Mutating a minibinder against a Natrinema DUF7344 protein

The target was a DUF7344 domain-containing protein from Natrinema, possibly a single domain of it.

Target sequence: MRQPHSTHLETDTVFAILSNPTDRSVVRYLCTVRETTVRELARQIATSERNDAPSEAGPTARPAVVTALHHNHLPRLDTHAVVSYDDSADNVTRGANFEEIEAFVEPLEARHVE

Starting binder sequence: MERYRRAIREFLNNRELREALKEEYLRRFPQFAGLSEDRKVLLFLVLLMEWMERRGLGPEEIYRAIQEYKREHPEEFERAVREFVR

Structure prediction before any mutation:
């Protein structure tokens, strides 16, 4: 665990996370499960991003997404304690600051379907 | 990019719109009543992003468009924020 206190995340940091489709998808998925893996996250992101691609919309994790999560998104989210990312165990859980992001993700999820 | 800039400008120059969105949001999500000033600024940005998404704008460009507009028109942006957090 990085620093185990629910500290205030900077506004610019939270907005950057909420506006990044991949970061937002990571947080969104962790709202539904408490623990996941990089490969499962990549699979969830690929499904969401390719729902309009009929033949390639299968439940496979794209290698580019796996790489980006592993080297970019998850380390950054972990640095801010939004997630807890154990690279050696391929394990991702909610971090101490997860609720600061979750508070705004849930309202965004509640937007009108149409 | 002109559609993005137009949407931002409309949001920043329409106080009635921003107040209506704020009231709707607080009604639906009362846990946001009593936010600190910096979290009210965050709410402002979230509402702007949602406004742009409702206009059919792609999320990948929204962040960049907002940052660019803020850099180009900082006083317009600051005034709208100040009115919102008041």

All structures and binding outcomes here come from computation, and none was measured in an experiment.

The first mutant combined D38A and E53Q. Binder Asp38 had hydrogen-bonded to target His8 and, through its backbone, to Thr11, while Glu53 had formed salt bridges with target Arg24 and Arg111. Predicted binding was reduced, and the starting sequence remained the working design. Ala38 kept only the backbone bond, and Gln53 found no steady partner. Removing the charge that complemented the target arginines was a plausible cause, though the lost His8 bond could also have mattered.

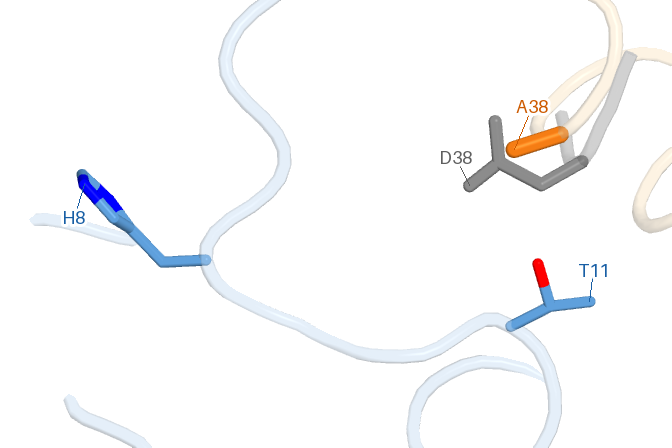
D38A is shown near target His8 and Thr11, with the old side chain gray, the new one orange and target residues blue. These views use one predicted model apiece and draw its polar contacts as dashes; the text goes by what most predictions agree on, which may be fewer bonds.

L42A was paired with I66T. Binder Leu42 had nestled among target Thr11, Val14, Phe15 and Phe104, and Ile66 had rested against Phe15. This mutant was a poorer predicted binder and was dropped. Ala42 reached only Val14 and Phe104, while Thr66 still touched Phe15. Either the smaller side chain or the added hydroxyl could have suited this hydrophobic patch less well.

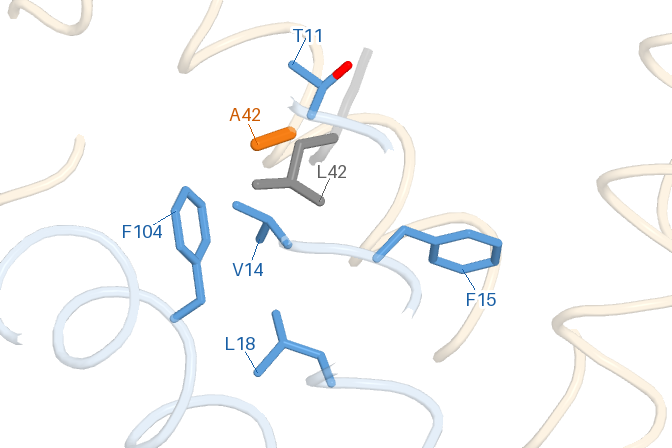
L42A is shown with target Thr11, Val14, Phe15, Leu18 and Phe104.

Next came R18Q with F32L. Binder Arg18 had no steady target contact, whereas Phe32 lay against target Ala103, Phe104 and Pro107. Predicted binding was essentially unchanged, and neither mutation was kept. Gln18 stayed clear of the target, and Leu32 still met Phe104 and Pro107, suggesting that an aliphatic side chain could stand in for the ring.

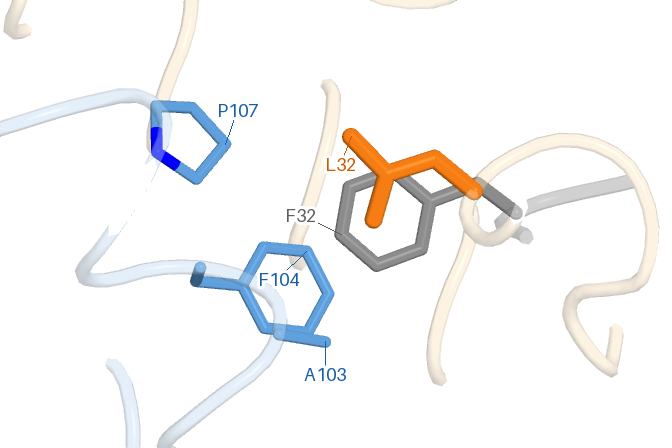
F32L is shown with target Ala103, Phe104 and Pro107.

F29L and D38S altered binder Phe29, which had covered target Pro107 and Ala110, and Asp38, the partner of target His8 and Thr11. The pair sharply reduced predicted binding and was discarded. Leu29 retained only Pro107, Ser38 lost the His8 bond, and binder Phe32 also came away from Pro107. Thinner packing around the proline may have contributed, but the mutations could not be separated.

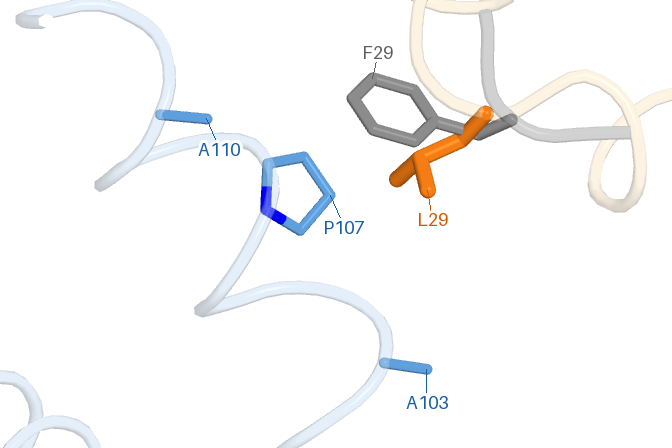
F29L is shown with target Ala103, Pro107 and Ala110.

M49L was tried alone, at a helix 3 position where methionine had touched target Phe15, Ser19 and Leu108. Predicted binding was improved, and this mutant became the working design. Leu49 kept Phe15 and Leu108 but not Ser19, and binder Phe29 gained contact with target Glu106. A branched, less flexible side chain may have fitted the hydrophobic surface better, although the contacts alone did not explain the gain.

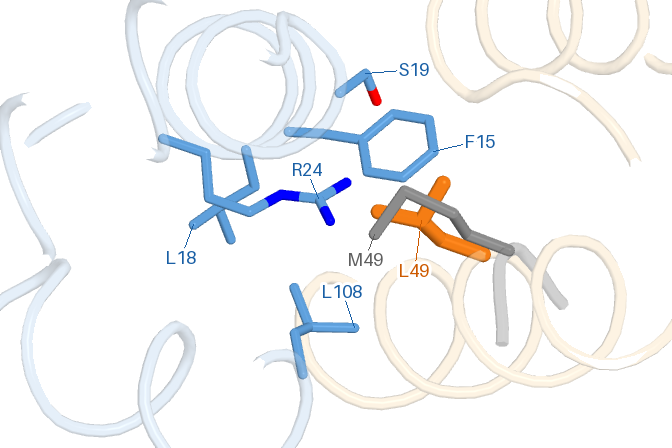
M49L is shown with target Phe15, Leu18, Ser19, Arg24 and Leu108.

Y63L and Q67R were made together in helix 4. Binder Tyr63 had spanned target Phe15, Ala16 and Ser19, while Gln67 had only grazed Phe15. The result was a much poorer predicted binder, which was set aside. Leu63 fell short of Ser19, Arg67 made no steady contact, and binder Leu49 lost target Leu108. The missing ring was a reasonable suspect, though the new charge could have shared the blame.

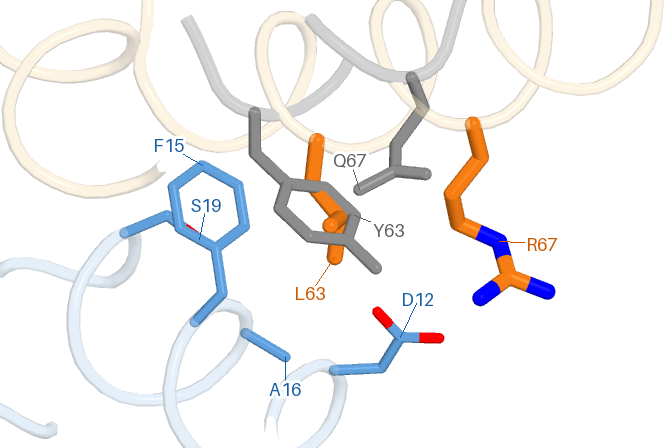
Y63L and Q67R are shown with target Asp12, Phe15, Ala16 and Ser19.

R39P replaced a binder arginine that had leaned on target His8, hydrogen-bonded to the Leu9 backbone and formed a salt bridge with Glu100. Predicted binding was greatly reduced, so the arginine stayed. Pro39 had no steady target contact, and neighboring Asp38 lost its backbone bond to target Thr11. Arginine's reach and charge had probably tied these parts of the target to the binder, and proline may also have disturbed helix 3.

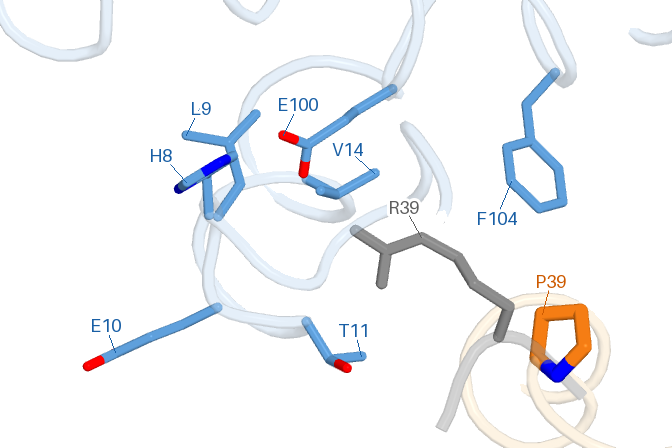
R39P is shown with target His8, Leu9, Glu10, Thr11, Val14, Glu100 and Phe104.

V46I enlarged a binder residue that sat against target Phe104 and Leu108. Predicted binding was about the same, and valine was retained. Ile46 kept Leu108 and traded Phe104 for Leu18, apparently exchanging one hydrophobic contact for another of similar value.

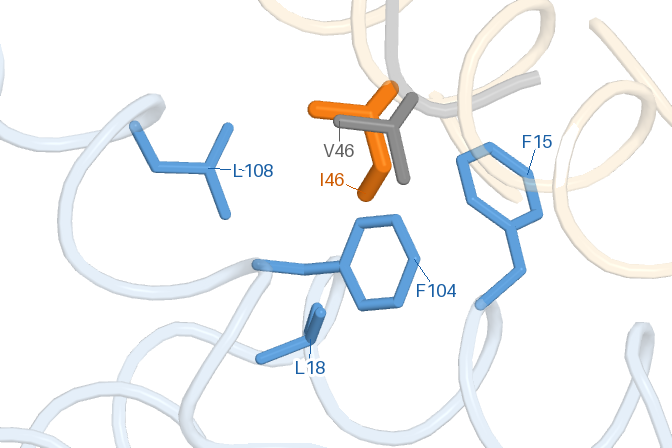
V46I is shown with target Phe15, Leu18, Phe104 and Leu108.

R28Q changed a binder arginine that, in the working design, only brushed target Ala110. The mutant was neither a better nor a poorer predicted binder and was not adopted. Gln28 hydrogen-bonded to target Arg111, which binder Tyr25 and Phe29 now also touched. However, target Ala103, Glu106 and Leu108 lost contacts, so gains and losses may have cancelled.

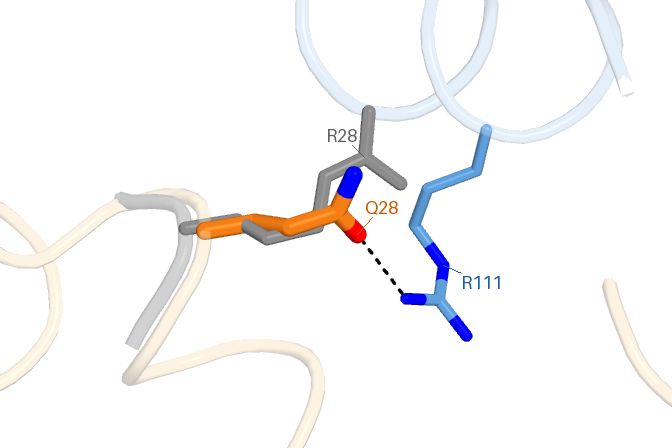
R28Q is shown near target Arg111, with the old binder laid onto the new pose.

R39A was combined with E50M. Binder Arg39 had engaged target His8, Leu9 and Glu100, while Glu50 had made only glancing contact with Pro107, Leu108 and Arg111. Predicted binding was heavily reduced, and both mutations were dropped. Met50 lay against target Arg111, but Ala39 had no steady partner, and the bond from binder Asp38 to target Thr11 disappeared again. Since alanine suits helices, the result hinted that the arginine side chain itself mattered.

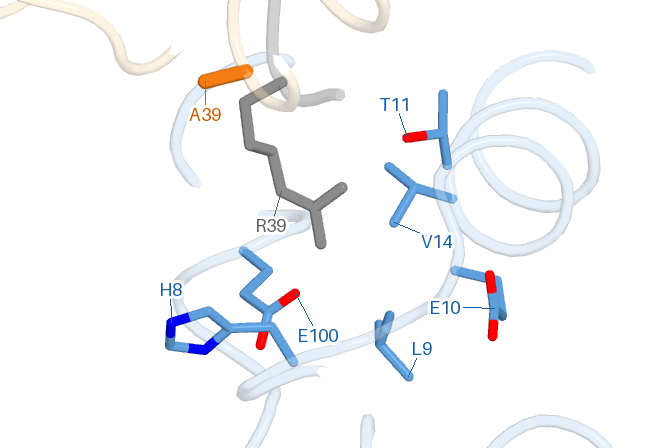
R39A is shown with target His8, Leu9, Glu10, Thr11, Val14 and Glu100.

E50M was then made by itself, replacing the glutamate that skimmed target Pro107, Leu108 and Arg111. It left predicted binding effectively unchanged and was not kept. Met50 only lightly touched Pro107 and Leu108. This tolerance pointed to R39A as the main cause of the preceding loss.

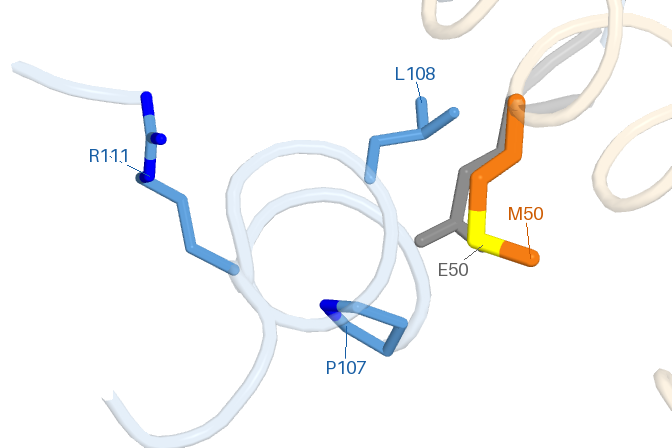
E50M is shown with target Pro107, Leu108 and Arg111.

F29Y was tested with I66V. Binder Phe29 had been resting on target Glu106 and Pro107, and Ile66 on Phe15. This mutant was a better predicted binder, and both mutations joined M49L in the working design. Tyr29 and Val66 kept those partners. Elsewhere, binder Pro59 met target Ser19 and Glu60 formed a backbone-to-backbone hydrogen bond with it, while Leu42 lost Phe15. The smaller valine may have let helix 4 settle closer, but neither mutation could be credited alone.

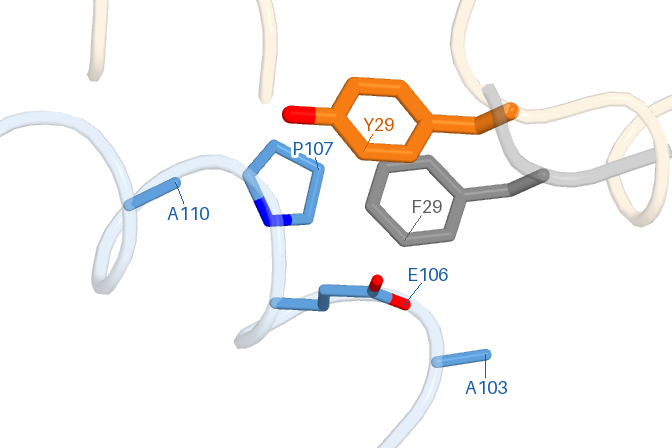
F29Y is shown with target Ala103, Glu106, Pro107 and Ala110.

G34N added a side chain at a binder loop position with no steady target contact. Predicted binding remained about level, and glycine was retained. Asn34 did not engage the target either, which probably explained the lack of effect.

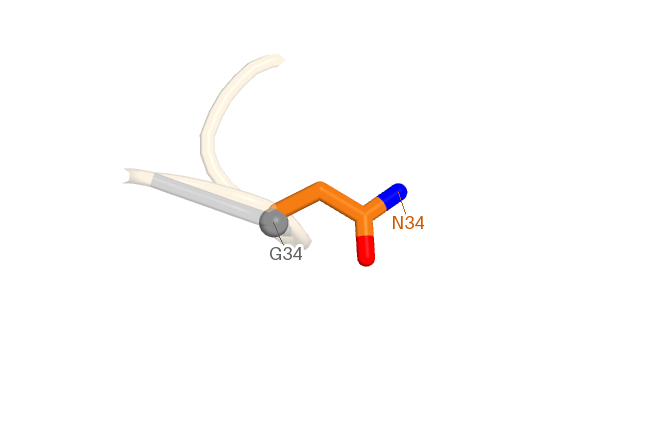
G34N is shown with no target residue close enough to be drawn.

Q31F and D38E followed. Binder Gln31 had hydrogen-bonded to target Glu106, and Asp38 now held only its backbone bond to Thr11. With both mutations, predicted binding was practically unchanged, and the working design stood. Phe31 lay against target Ala103. Glu38 added hydrogen bonds to His8 and Thr11 but approached the like-charged Glu10, while binder Arg39 lost its own bond to Thr11. These effects may have offset one another.

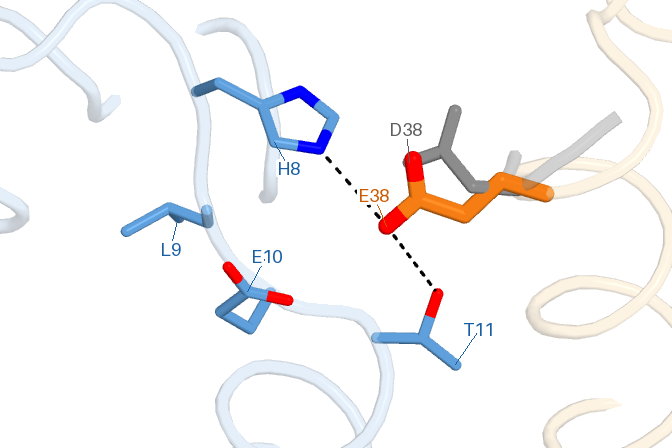
D38E is shown with target His8, Leu9, Glu10 and Thr11.

D38E was also paired with A7K. Binder Ala7 had no steady target partner, and Asp38 had its backbone bond to target Thr11. The mutant was a comparable predicted binder and was not carried forward. Lys7 made no steady contact, and Glu38 showed only the backbone bond, so the extra hydrogen bonds seen previously did not appear dependable.

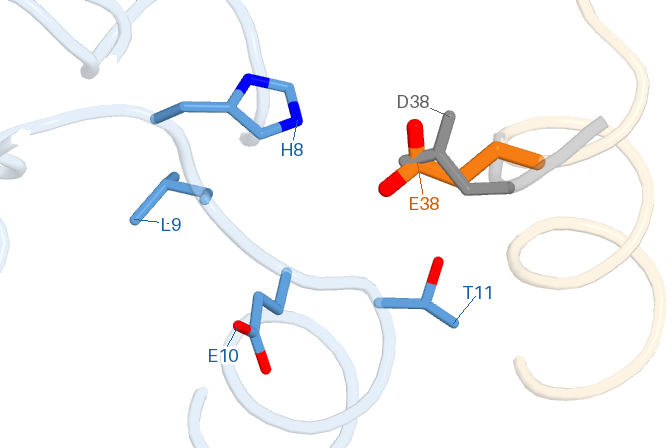
D38E, here accompanying A7K, is shown with target His8, Leu9, Glu10 and Thr11.

L45A and R54L both lay in helix 3. Binder Leu45 had touched target Phe15, and Arg54 had rested against Arg111 despite their like charges. Predicted binding was reduced by a wide margin, and the pair was discarded. Ala45 still met Phe15, as binder Leu48 now did, but Leu54 had no steady contact. The backbone of binder Asp38 lost its bond to target Thr11, and Arg39 its bond to Leu9. The smaller residue at 45 may have shifted the helix, though R54L could also have contributed.

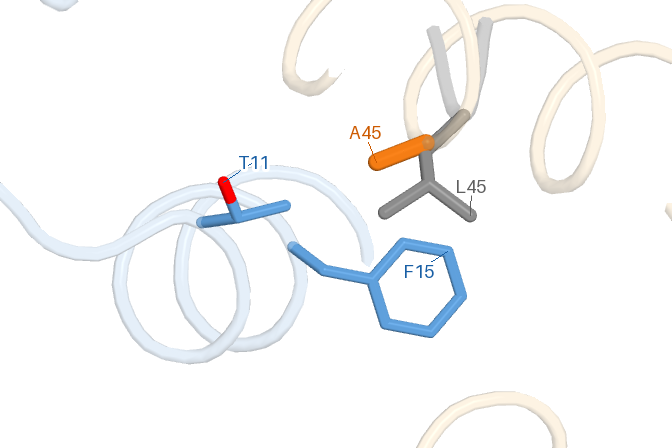
L45A is shown with target Thr11 and Phe15.

F32L was tried alone, with binder Phe32 still against target Ala103, Phe104 and Pro107. Predicted binding was more or less unchanged, and phenylalanine stayed. Leu32 touched only Ala103. Together with the earlier F32L mutant, this suggested that the ring's wider coverage was dispensable.

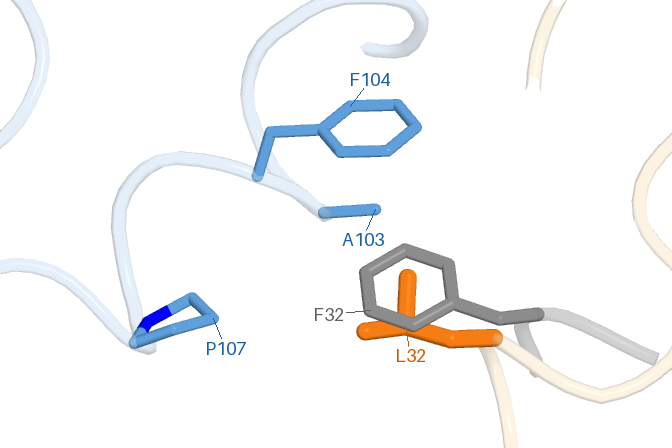
F32L, as a single mutation, is shown with target Ala103, Phe104 and Pro107.

V41H came with Y63Q. Binder Val41 had scarcely reached target Thr11, while Tyr63 lay across Phe15, Ala16 and Ser19. This was a far poorer predicted binder and was not kept. His41 pressed against Thr11 and Gln63 retained the tyrosine's partners, so the contacts did not explain the loss. Both mutants lacking Tyr63 had fared badly, consistent with a need for its broad ring, but each carried another mutation.

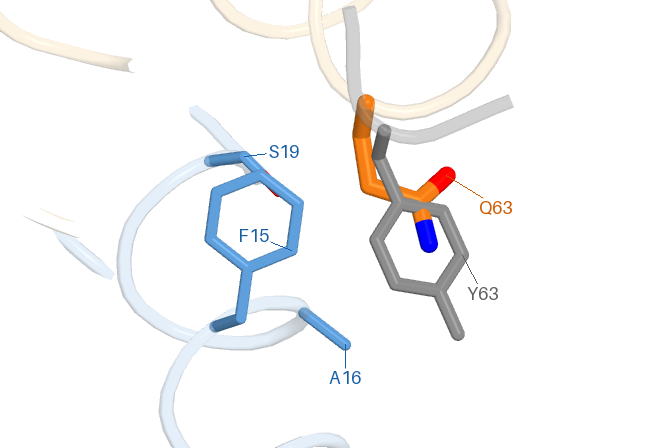
Y63Q is shown with target Phe15, Ala16 and Ser19.

Q31F was made on its own, replacing the binder glutamine that hydrogen-bonded to target Glu106. Predicted binding was again about unchanged, and the mutation was left out. Phe31 settled against target Ala103, and binder Arg39 lost its salt bridge to Glu100. The new hydrophobic contact may have compensated, and that salt bridge alone was unlikely to explain the arginine's value.

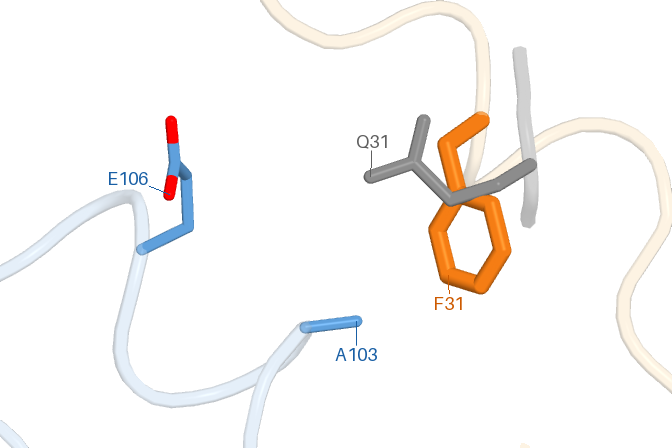
Q31F is shown with target Ala103 and Glu106.

The best design overall carried F29Y, M49L and I66V. It was a far better predicted binder than the starting sequence, and its interface was modelled with confidence.

Final binder sequence: MERYRRAIREFLNNRELREALKEEYLRRYPQFAGLSEDRKVLLFLVLLLEWMERRGLGPEEIYRAVQEYKREHPEEFERAVREFVR

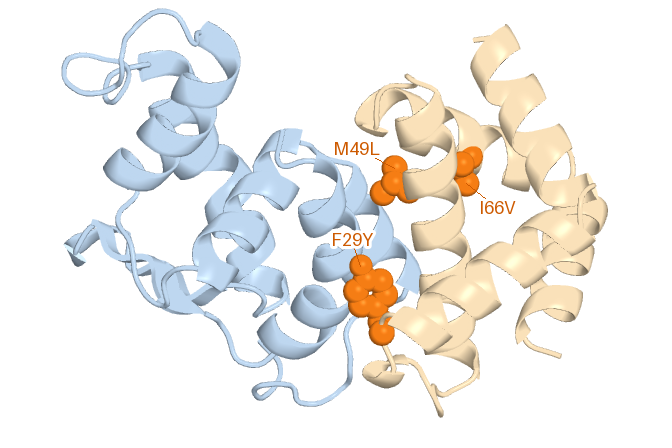
The final complex is shown with the target pale blue, the binder pale orange and the side chains that differ from the start as orange spheres.

The predictions favored a hydrophobic face on helix 3, with binder Leu42, Leu43, Leu45, Val46 and Leu49 covering target Val14, Phe15, Leu18 and Phe104. Leucine was preferred to methionine at 49, and position 46 accepted valine or isoleucine. On either side, they favored aromatic residues at binder position 29, over target Glu106 and Pro107, and at 63, over Phe15, Ala16 and Ser19, along with a small hydrophobic residue at 66. Those preferences rested on paired mutations and were less certain.

Among polar residues, the clearest predicted need was binder Arg39, whose long, positive side chain reached the target's Leu9 backbone, Thr11 and Glu100. More tentatively, the predictions favored acidic residues at binder positions 38, near target Thr11, and 53, facing Arg24. Binder positions 28, 31, 32, 34 and 50 tolerated the replacements tried, without predicted gain. The main thing to avoid was losing Arg39, followed by changes seen only in pairs with reduced predicted binding: alanine at 42 or 45, a nonaromatic residue at 29 or 63, and removal of the charge at 38 or 53.